# Reading a nanobody interface with 2-dehydro-3-deoxygalactonokinase

The target, 2-dehydro-3-deoxygalactonokinase from Pseudomonadota (possibly one domain of it): MNIACLGWGSLIWKTEALPVEGSWLTDGPQVPIEFSRVSDGGELSTAICLNGATVPVLWARLATDSLPAACEALRQREQIPAERTDGVGRLVVGESATGPLSQWARQNQLDAVIWTALPPRFALLEGRTPSVEEAIAWLAGLRGEQQQHARDYIEQVPAQIDTPYRRAIKQQLGWG

The starting nanobody: EVQLVESGGGLVQAGGSLRLSCVASGITIRGSTLAWYRQPPGNERDWVATIRGDKTSYADSVKGRFTVSRDNAKNTLYLQMNSLEPEDTATYYCWDLNALIWGQGTLVTVSS

Computed backbone of the complex, before any changes:
């Protein structure tokens, strides 16, 4: 089974134990992404978000042929609790799977694709999508090392992840 | 074939109620993070509600008026909309984050 992982955030520069073969490739499928998830560390991370820009994301083949092992490796890398069943997205390419992601996977000879499926998050509410004004106010309100970490996160996301919030953050805070 | 199909939209007077349905086929919604978004005419999509397991969250503009729920046995997501206002006029989309799929939408028009 040929398995790939999609990436649009810290997986790219901080892959850790996720068993990626080679490097992250830059010609992945189009996915709606926005800087819309406030993490426990305070950074405003990228998440799948219907309000976001549809951008080509990054991807990498995994050095495992086991889908359960691949999903477990991603769960552990993301530090998603074992009882949380919704943090890893997956697609198995088969007869009943259709749509742009399935077409992209077939074109790349993949049998399955996984990704981090954590939703937008703001004010400690999973699923709450911040407005651009809320996101900028949050970032501007951070102090010291926490603010520097949040700035470093945004500046390390590959430039192809070009979203409305990213552009507004650059314009208003000078980040990026 | 994998798809989400929304239904239940229509024209309703202010103060009225509607129940939207989103039927999934080709995938199971059990264990997924599911959401409703809406797009008012000429505007960007706004988040409405999310259901994750038995936990729900709502945009401030709909809290107390809308209720999201799901029926795993029918593979269906619901949005109960009460006390509708003209500003609730929009095309409503359901979204399955874990399958990276969304529906074509159902139009809700609230007249004053």
């Amino acid at each position: 089974m040929n398995i790939a992982c999609l990436g649009w955030g810290s997986l790219i520069w901080k892959t850790e134990a996720l068993p990626v073969e080679g490097s992250w490739l830059t010609d992945g499928p189009q996915v709606p992404i926005e800087f819309s998830r406030v993490s426990d560390g305070g950074e405003l991370s990228t998440a799948i978000c219907l309000n976001g820009a549809t951008v080509p994301v990054l991807w990498a083949r995994l050095a495992t042929d086991s889908l359960p092992a691949a999903c477990e490796a991603l769960r552990q890398r993301e530090q998603i609790p074992a009882e949380r069943t919704d943090g890893v997205g997956r697609l198995v390419v088969g007869e009943s799977a259709t749509g742009p992601l399935s077409q992209w996977a077939r074109q790349n000879q993949l049998d399955a694709v996984i990704w981090t499926a954590l939703p937008p998050r703001f004010a400690l509410l999973e699923g709450r999508t911040p407005s651009v004004e809320e996101a900028i106010a949050w970032l501007a309100g951070l102090r010291g090392e926490q603010q520097q970490h949040a700035r470093d996160y945004i500046e390390q996301v590959p430039a192809q992840i070009d979203t409305p919030y990213r552009r507004a953050i650059k314009q208003q805070l000078g980040w990026g | 074939e994998v798809q989400l199909v929304e239904s239940g939209g229509g024209l309703v007077q202010a103060g009225g109620s509607l129940r939207l349905s989103c039927v999934a086929s080709g995938i199971t919604i059990r264990g997924s993070t599911l959401a409703w978004y809406r797009q008012p005419p000429g505007n960007e999509r706004d988040w409405v509600a999310t259901i994750r397991g038995d936990k729900t969250s709502y945009a401030d503009s709909v809290k107390g008026r809308f209720t999201v729920s799901r029926d795993n046995a029918k593979n269906t997501l619901y949005l109960q909309m009460n006390s509708l206002e003209p500003e609730d006029t929009a095309t409503y989309y359901c979204w399955d984050l874990n399958a990276l799929i969304w529906g074509q939408g159902t139009l809700v028009t609230v007249s004053s």

The site combines a hydrophobic target patch (Val31, Pro32, Ile48, Leu50, Trp115) with loops around Asp86, Pro119 and Gly127. The binder's CDR3 and framework cover the patch, while CDR1 and CDR2 reach the loops.

All structures and outcomes here come from computation, not from laboratory measurement. Numbering is sequential along each chain, not by an antibody scheme. Mutations are always in the binder, and each design is compared with the template, the best design so far.

## L97Y

Would L97Y make the binder worse or better at binding? Better, by prediction. In CDR3, Leu97 packs against target Ile48, Ala117 and Pro119. Tyrosine gives up Ala117 but adds Cys49 and Pro120, and its flat ring plausibly suits the two prolines. This design becomes the template.

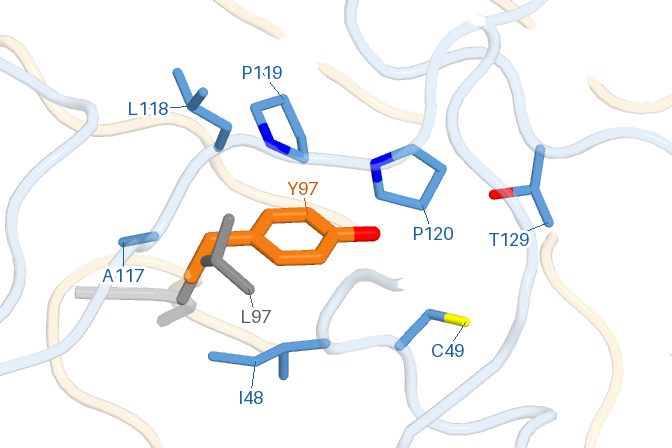
L97Y near target Ile48, Cys49, Pro119 and Pro120, with the old side chain gray, the new one orange and target residues blue. Throughout, dashed lines are the polar contacts of just the one model drawn; the description keeps to bonds found in a majority of the models.

## N98F

Does N98F make the association less stable? Yes, it is predicted to be far less stable. Asn98, in CDR3, rests against target Asp86, where a small polar amide may fit better than a nonpolar ring. The variant has no reliable pose, so the cause remains uncertain.

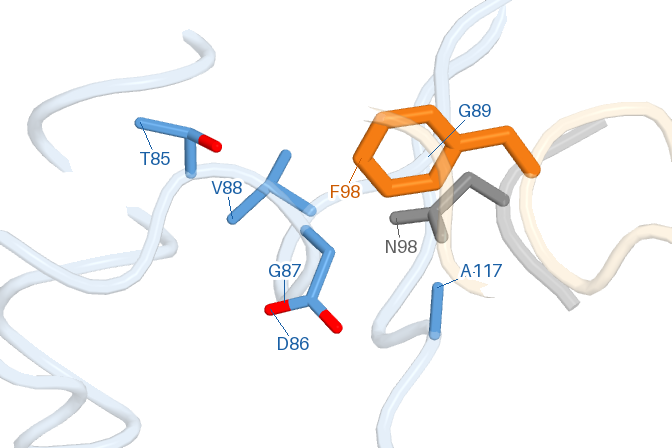
N98F near target Asp86, Gly87 and Val88.

## L100H

Should you worry that L100H might wreck binding? Yes, predicted binding worsens sharply. Leu100, also in CDR3, sits against target Val31, Ile48 and Trp115. With histidine, no convincing complex forms, probably because this greasy patch offers little to a polar ring.

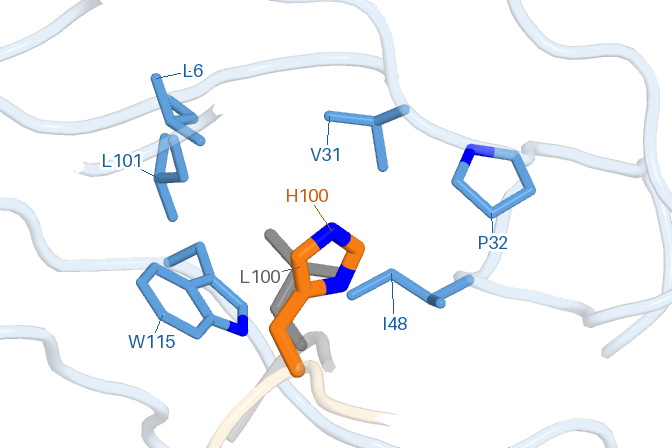
L100H near target Val31, Ile48 and Trp115.

## R52D/S57N/L100W

Which way does R52D/S57N/L100W shift affinity? Predicted affinity drops steeply, and the pose becomes uncertain. In CDR2, aspartate replaces the arginine that forms a salt bridge with target Asp86, and Ser57 no longer supplies its side chain to pack against target Arg128. Charge repulsion or crowding by Trp100 could be responsible, but the effects cannot be separated.

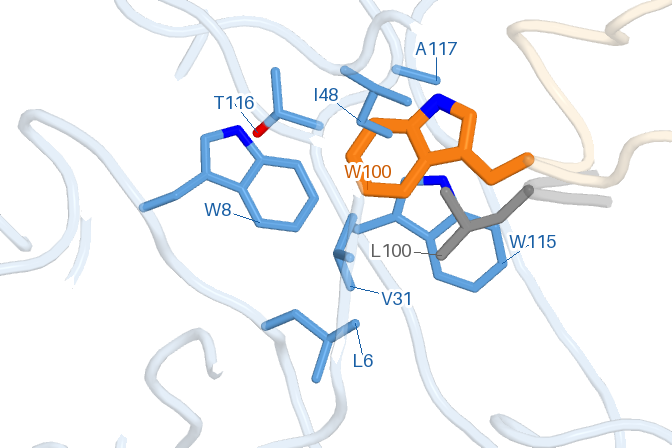
L100W, overlaid on the template's pose, near target Val31, Ile48 and Trp115.

## S32N

Does the S32N variant hold the target more tightly? Seemingly not; its modelled grip stays similar. Serine and asparagine both merely graze target Asp86 from CDR1, so little appears to be at stake. The template keeps Ser32.

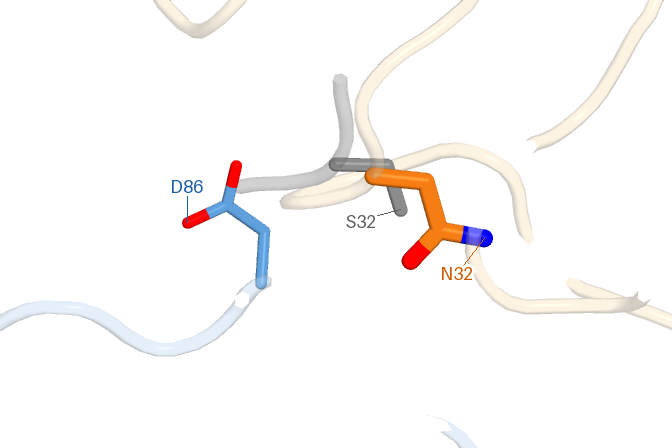
S32N near target Asp86.

## G31I/Y97D/N98H

Would G31I/Y97D/N98H make binding worse or better? Far worse, in the prediction, with no dependable pose. In the template, the backbone of CDR1's Gly31 hydrogen-bonds to target Thr85. Isoleucine may strain that loop, Asp97 brings charge to a largely nonpolar surface, and His98 alters the contact with target Asp86. Any of these could contribute.

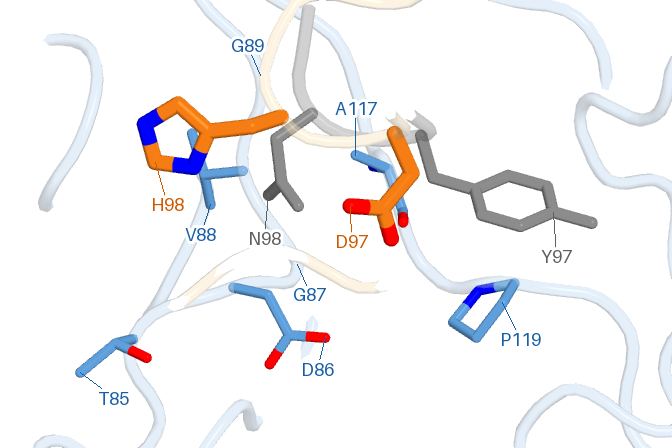
Y97D and N98H, overlaid on the template's pose, near target Asp86, Ala117 and Pro119.

## T50Q

Does T50Q destabilize the association? Yes, the computed association is less stable. Thr50, in CDR2, packs against target Gly127 and hydrogen-bonds to its backbone. Glutamine only brushes target Asp86 and Ala117, the binder shifts, and Arg52 loses its salt bridge. The longer side chain seems ill suited to this close approach.

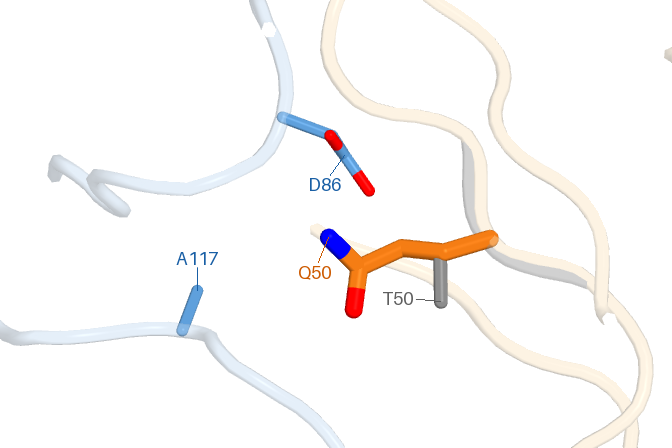
T50Q near target Asp86 and Ala117, with the template overlaid on the variant's pose.

## G31T/Y97L/L100Y

Is G31T/Y97L/L100Y a cause for worry? Yes, binding is predicted to worsen. Thr31 keeps the backbone bond to target Thr85, but Leu97 reaches only Pro119. Tyr100 bonds to the backbone of target Gln30 and touches its Val31 and Leu101, while leaving Ile48 and Trp115. Thinner CDR3 packing is a plausible cause, though no mutation can be singled out.

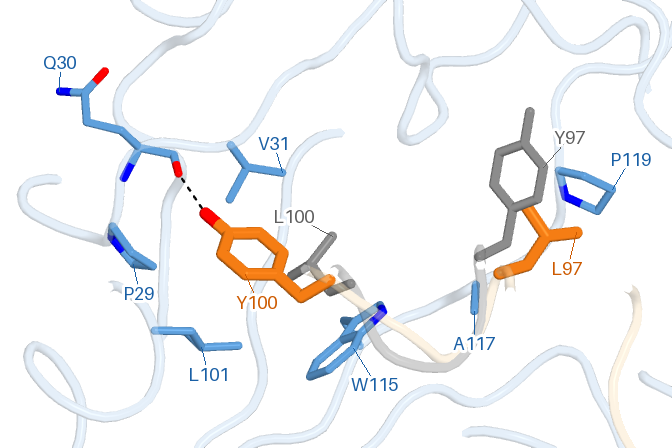
L100Y and Y97L near target Gln30, Val31, Leu101 and Pro119.

## L100I

In which direction does L100I move affinity? Upward, by prediction. Isoleucine keeps leucine's contacts with target Val31, Ile48 and Trp115 and adds target Leu101. It is equally nonpolar, and its branching may fit the patch better. The template now carries Tyr97 and Ile100.

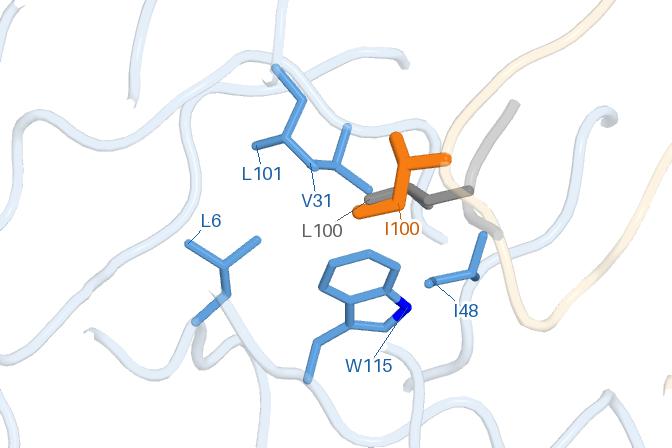
L100I near target Val31, Ile48, Leu101 and Trp115.

## T50K

Does the T50K variant grip more tightly? Seemingly not; its predicted grip loosens. Lysine gains a salt bridge with target Asp86 and bonds to the backbones of Asp86 and Ala117, but it abandons Gly127 and the binder adopts a different pose. As with glutamine, the new contacts apparently fail to replace threonine's fit.

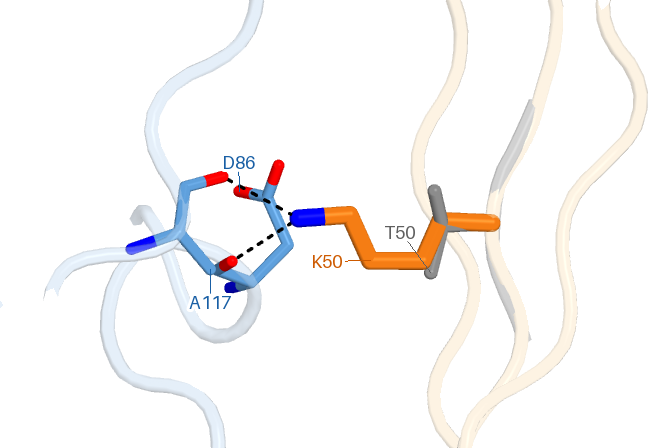
T50K near target Asp86 and Ala117, with the template overlaid on the variant's pose.

## T50V/R52Y/N98W

Would T50V/R52Y/N98W help or harm binding? It is predicted to harm it badly. Val50 still touches target Gly127 but loses the hydrogen bond. Tyr52 packs on target Glu126 and forfeits the Asp86 salt bridge. Trp98 keeps asparagine's contacts with target Asp86 and Val88 and adds Gly89, so a ring can be accommodated here. The lost polar links, including Gly31's bond to target Thr85, may matter more than the added packing.

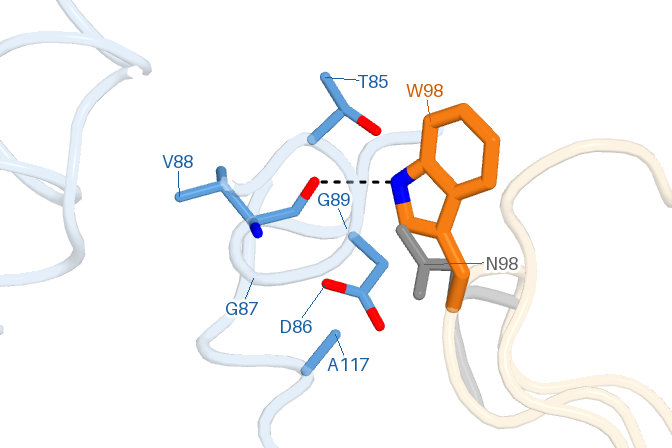
N98W near target Asp86, Val88 and Gly89.

## Y97R/N98D/I100R

Does Y97R/N98D/I100R make the complex less stable? Yes, far less in the model, which settles on no trustworthy pose. Two arginines replace residues that pack on nonpolar target surfaces around Ile48, and Asp98 would put a negative charge beside target Asp86. Each is a plausible liability.

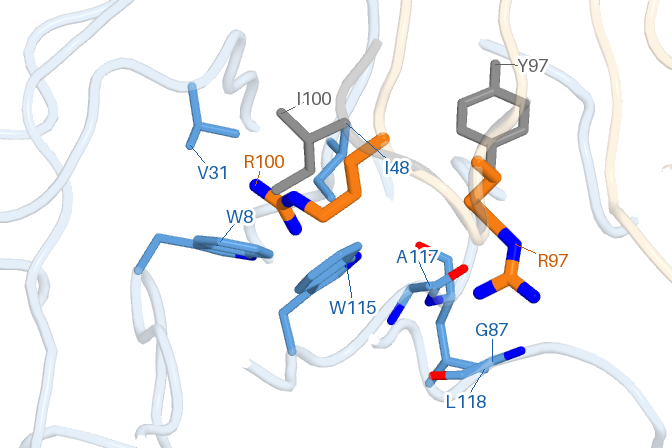
Y97R and I100R, overlaid on the template's pose, near target Val31, Ile48, Trp115 and Ala117.

## G31A/T33S/I100Q

Might G31A/T33S/I100Q wreck binding? Yes, predicted binding is much weaker and the pose is unresolved. Thr33, in CDR1, bonds to target Asp86 and packs on Pro119; serine keeps the hydroxyl but lacks the methyl. Polar Gln100 on the hydrophobic patch recalls His100, although both CDR1 mutations may share the blame.

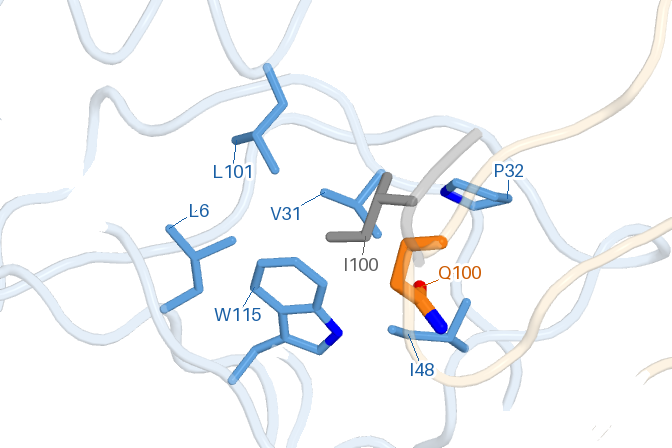
I100Q, overlaid on the template's pose, near target Val31, Ile48, Leu101 and Trp115.

## A99E

Where does A99E take affinity? Sharply downward, by prediction. Ala99, in CDR3, scarcely meets target Trp115. Glutamate hydrogen-bonds to target Gly99, Leu101 and Ser102, but the binder shifts, and Gly31 and Thr33 lose their hold on target Thr85, Asp86 and Pro119. The new bonds seem to cost CDR1 its anchoring.

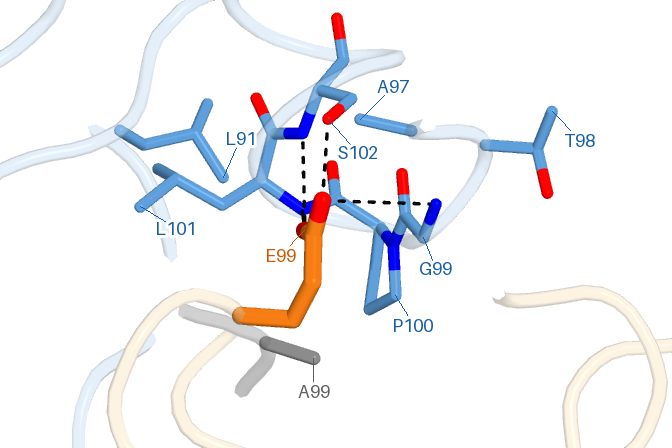
A99E near target Leu91, Gly99, Leu101 and Ser102, with the template overlaid on the variant's pose.

## G31Q/R52Y/Y97M

Does the G31Q/R52Y/Y97M variant hold on more firmly? Seemingly not; its modelled grip weakens. Gln31 loses the backbone bond to target Thr85, and Tyr52 again trades the Asp86 salt bridge for packing on Glu126. Met97 keeps target Ile48 and Pro119, exchanging Cys49 and Pro120 for Ala117 and Leu118. The polar losses are likely suspects, but none is tested alone.

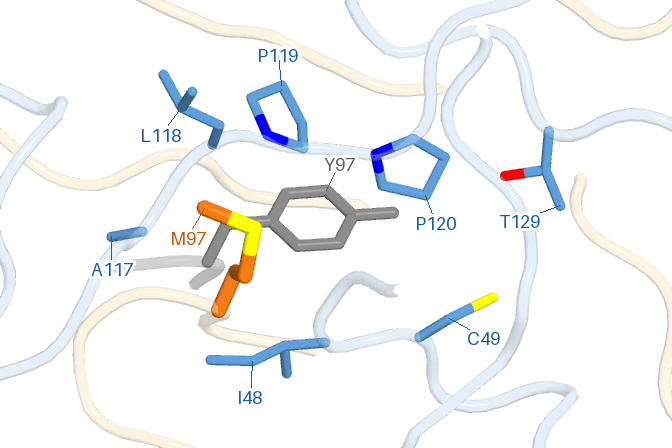
Y97M near target Ile48, Ala117, Leu118 and Pro119.

## S32N/G53Y/Y97N

Would S32N/G53Y/Y97N make the binder worse or better? Better, by prediction, and it becomes the template. Asn97 gives up much of tyrosine's packing, but keeps target Pro119 and hydrogen-bonds to the backbone of Ala117. Neighbouring Asn98 gains hydrogen bonds to target Asp86 and Trp115. Neither Asn32 nor CDR2's Tyr53 touches the target consistently, and S32N alone made little difference earlier. Asn97 is thus a plausible contributor, but an indirect effect of the others cannot be excluded.

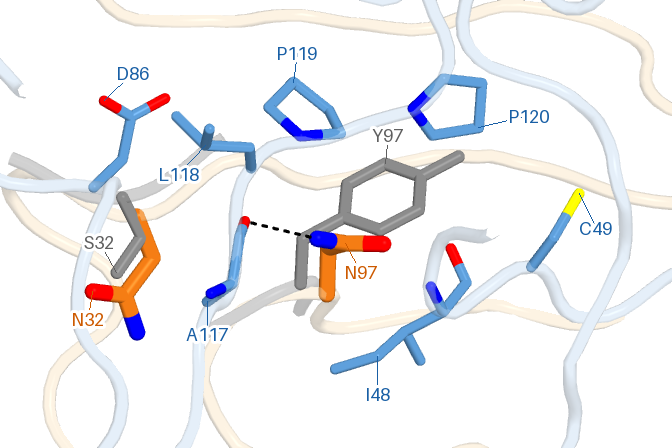
Y97N and S32N near target Asp86, Ala117 and Pro119.

## The resulting nanobody

The best design overall carries S32N/G53Y/L97N/L100I relative to the start: EVQLVESGGGLVQAGGSLRLSCVASGITIRGNTLAWYRQPPGNERDWVATIRYDKTSYADSVKGRFTVSRDNAKNTLYLQMNSLEPEDTATYYCWDNNAIIWGQGTLVTVSS

It is predicted to bind far better than the starting nanobody, and its interface is modelled with confidence.

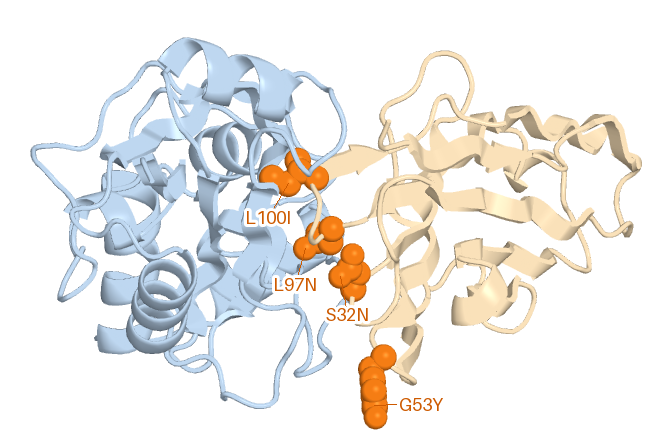
The whole final complex, with the target pale blue, the binder pale orange and side chains that differ from the start as orange spheres.

## What this target wants

The predictions favor a branched aliphatic residue at binder position 100, preferably isoleucine, against target Val31, Ile48 and Trp115. Binder Tyr37, Arg45, Trp95 and Trp102 cover the adjoining surface around target Leu50, and Trp47 meets Arg128 and Thr129, though none of these five is tested by mutation.

Around target Thr85 and Asp86, the favored designs keep a polar network: the backbone of binder Gly31, hydrogen bonds from Thr33 and Asn98, and the Arg52 salt bridge. Of these positions, only 98 is changed alone. Position 50 favors short, hydrogen-bonding threonine against target Gly127. Position 97 stays against target Pro119, with either tyrosine's broad packing or, alongside Asn32 and Tyr53, asparagine's bond to the Ala117 backbone.

The predictions disfavor histidine at 100, phenylalanine at 98, glutamate at 99 and long side chains at 50. Charges at 97 or 98, and other polar or bulky residues at 100, also fare poorly, though only in combinations. Extra hydrogen bonds or salt bridges do not appear to pay when they pull the binder off its existing anchors.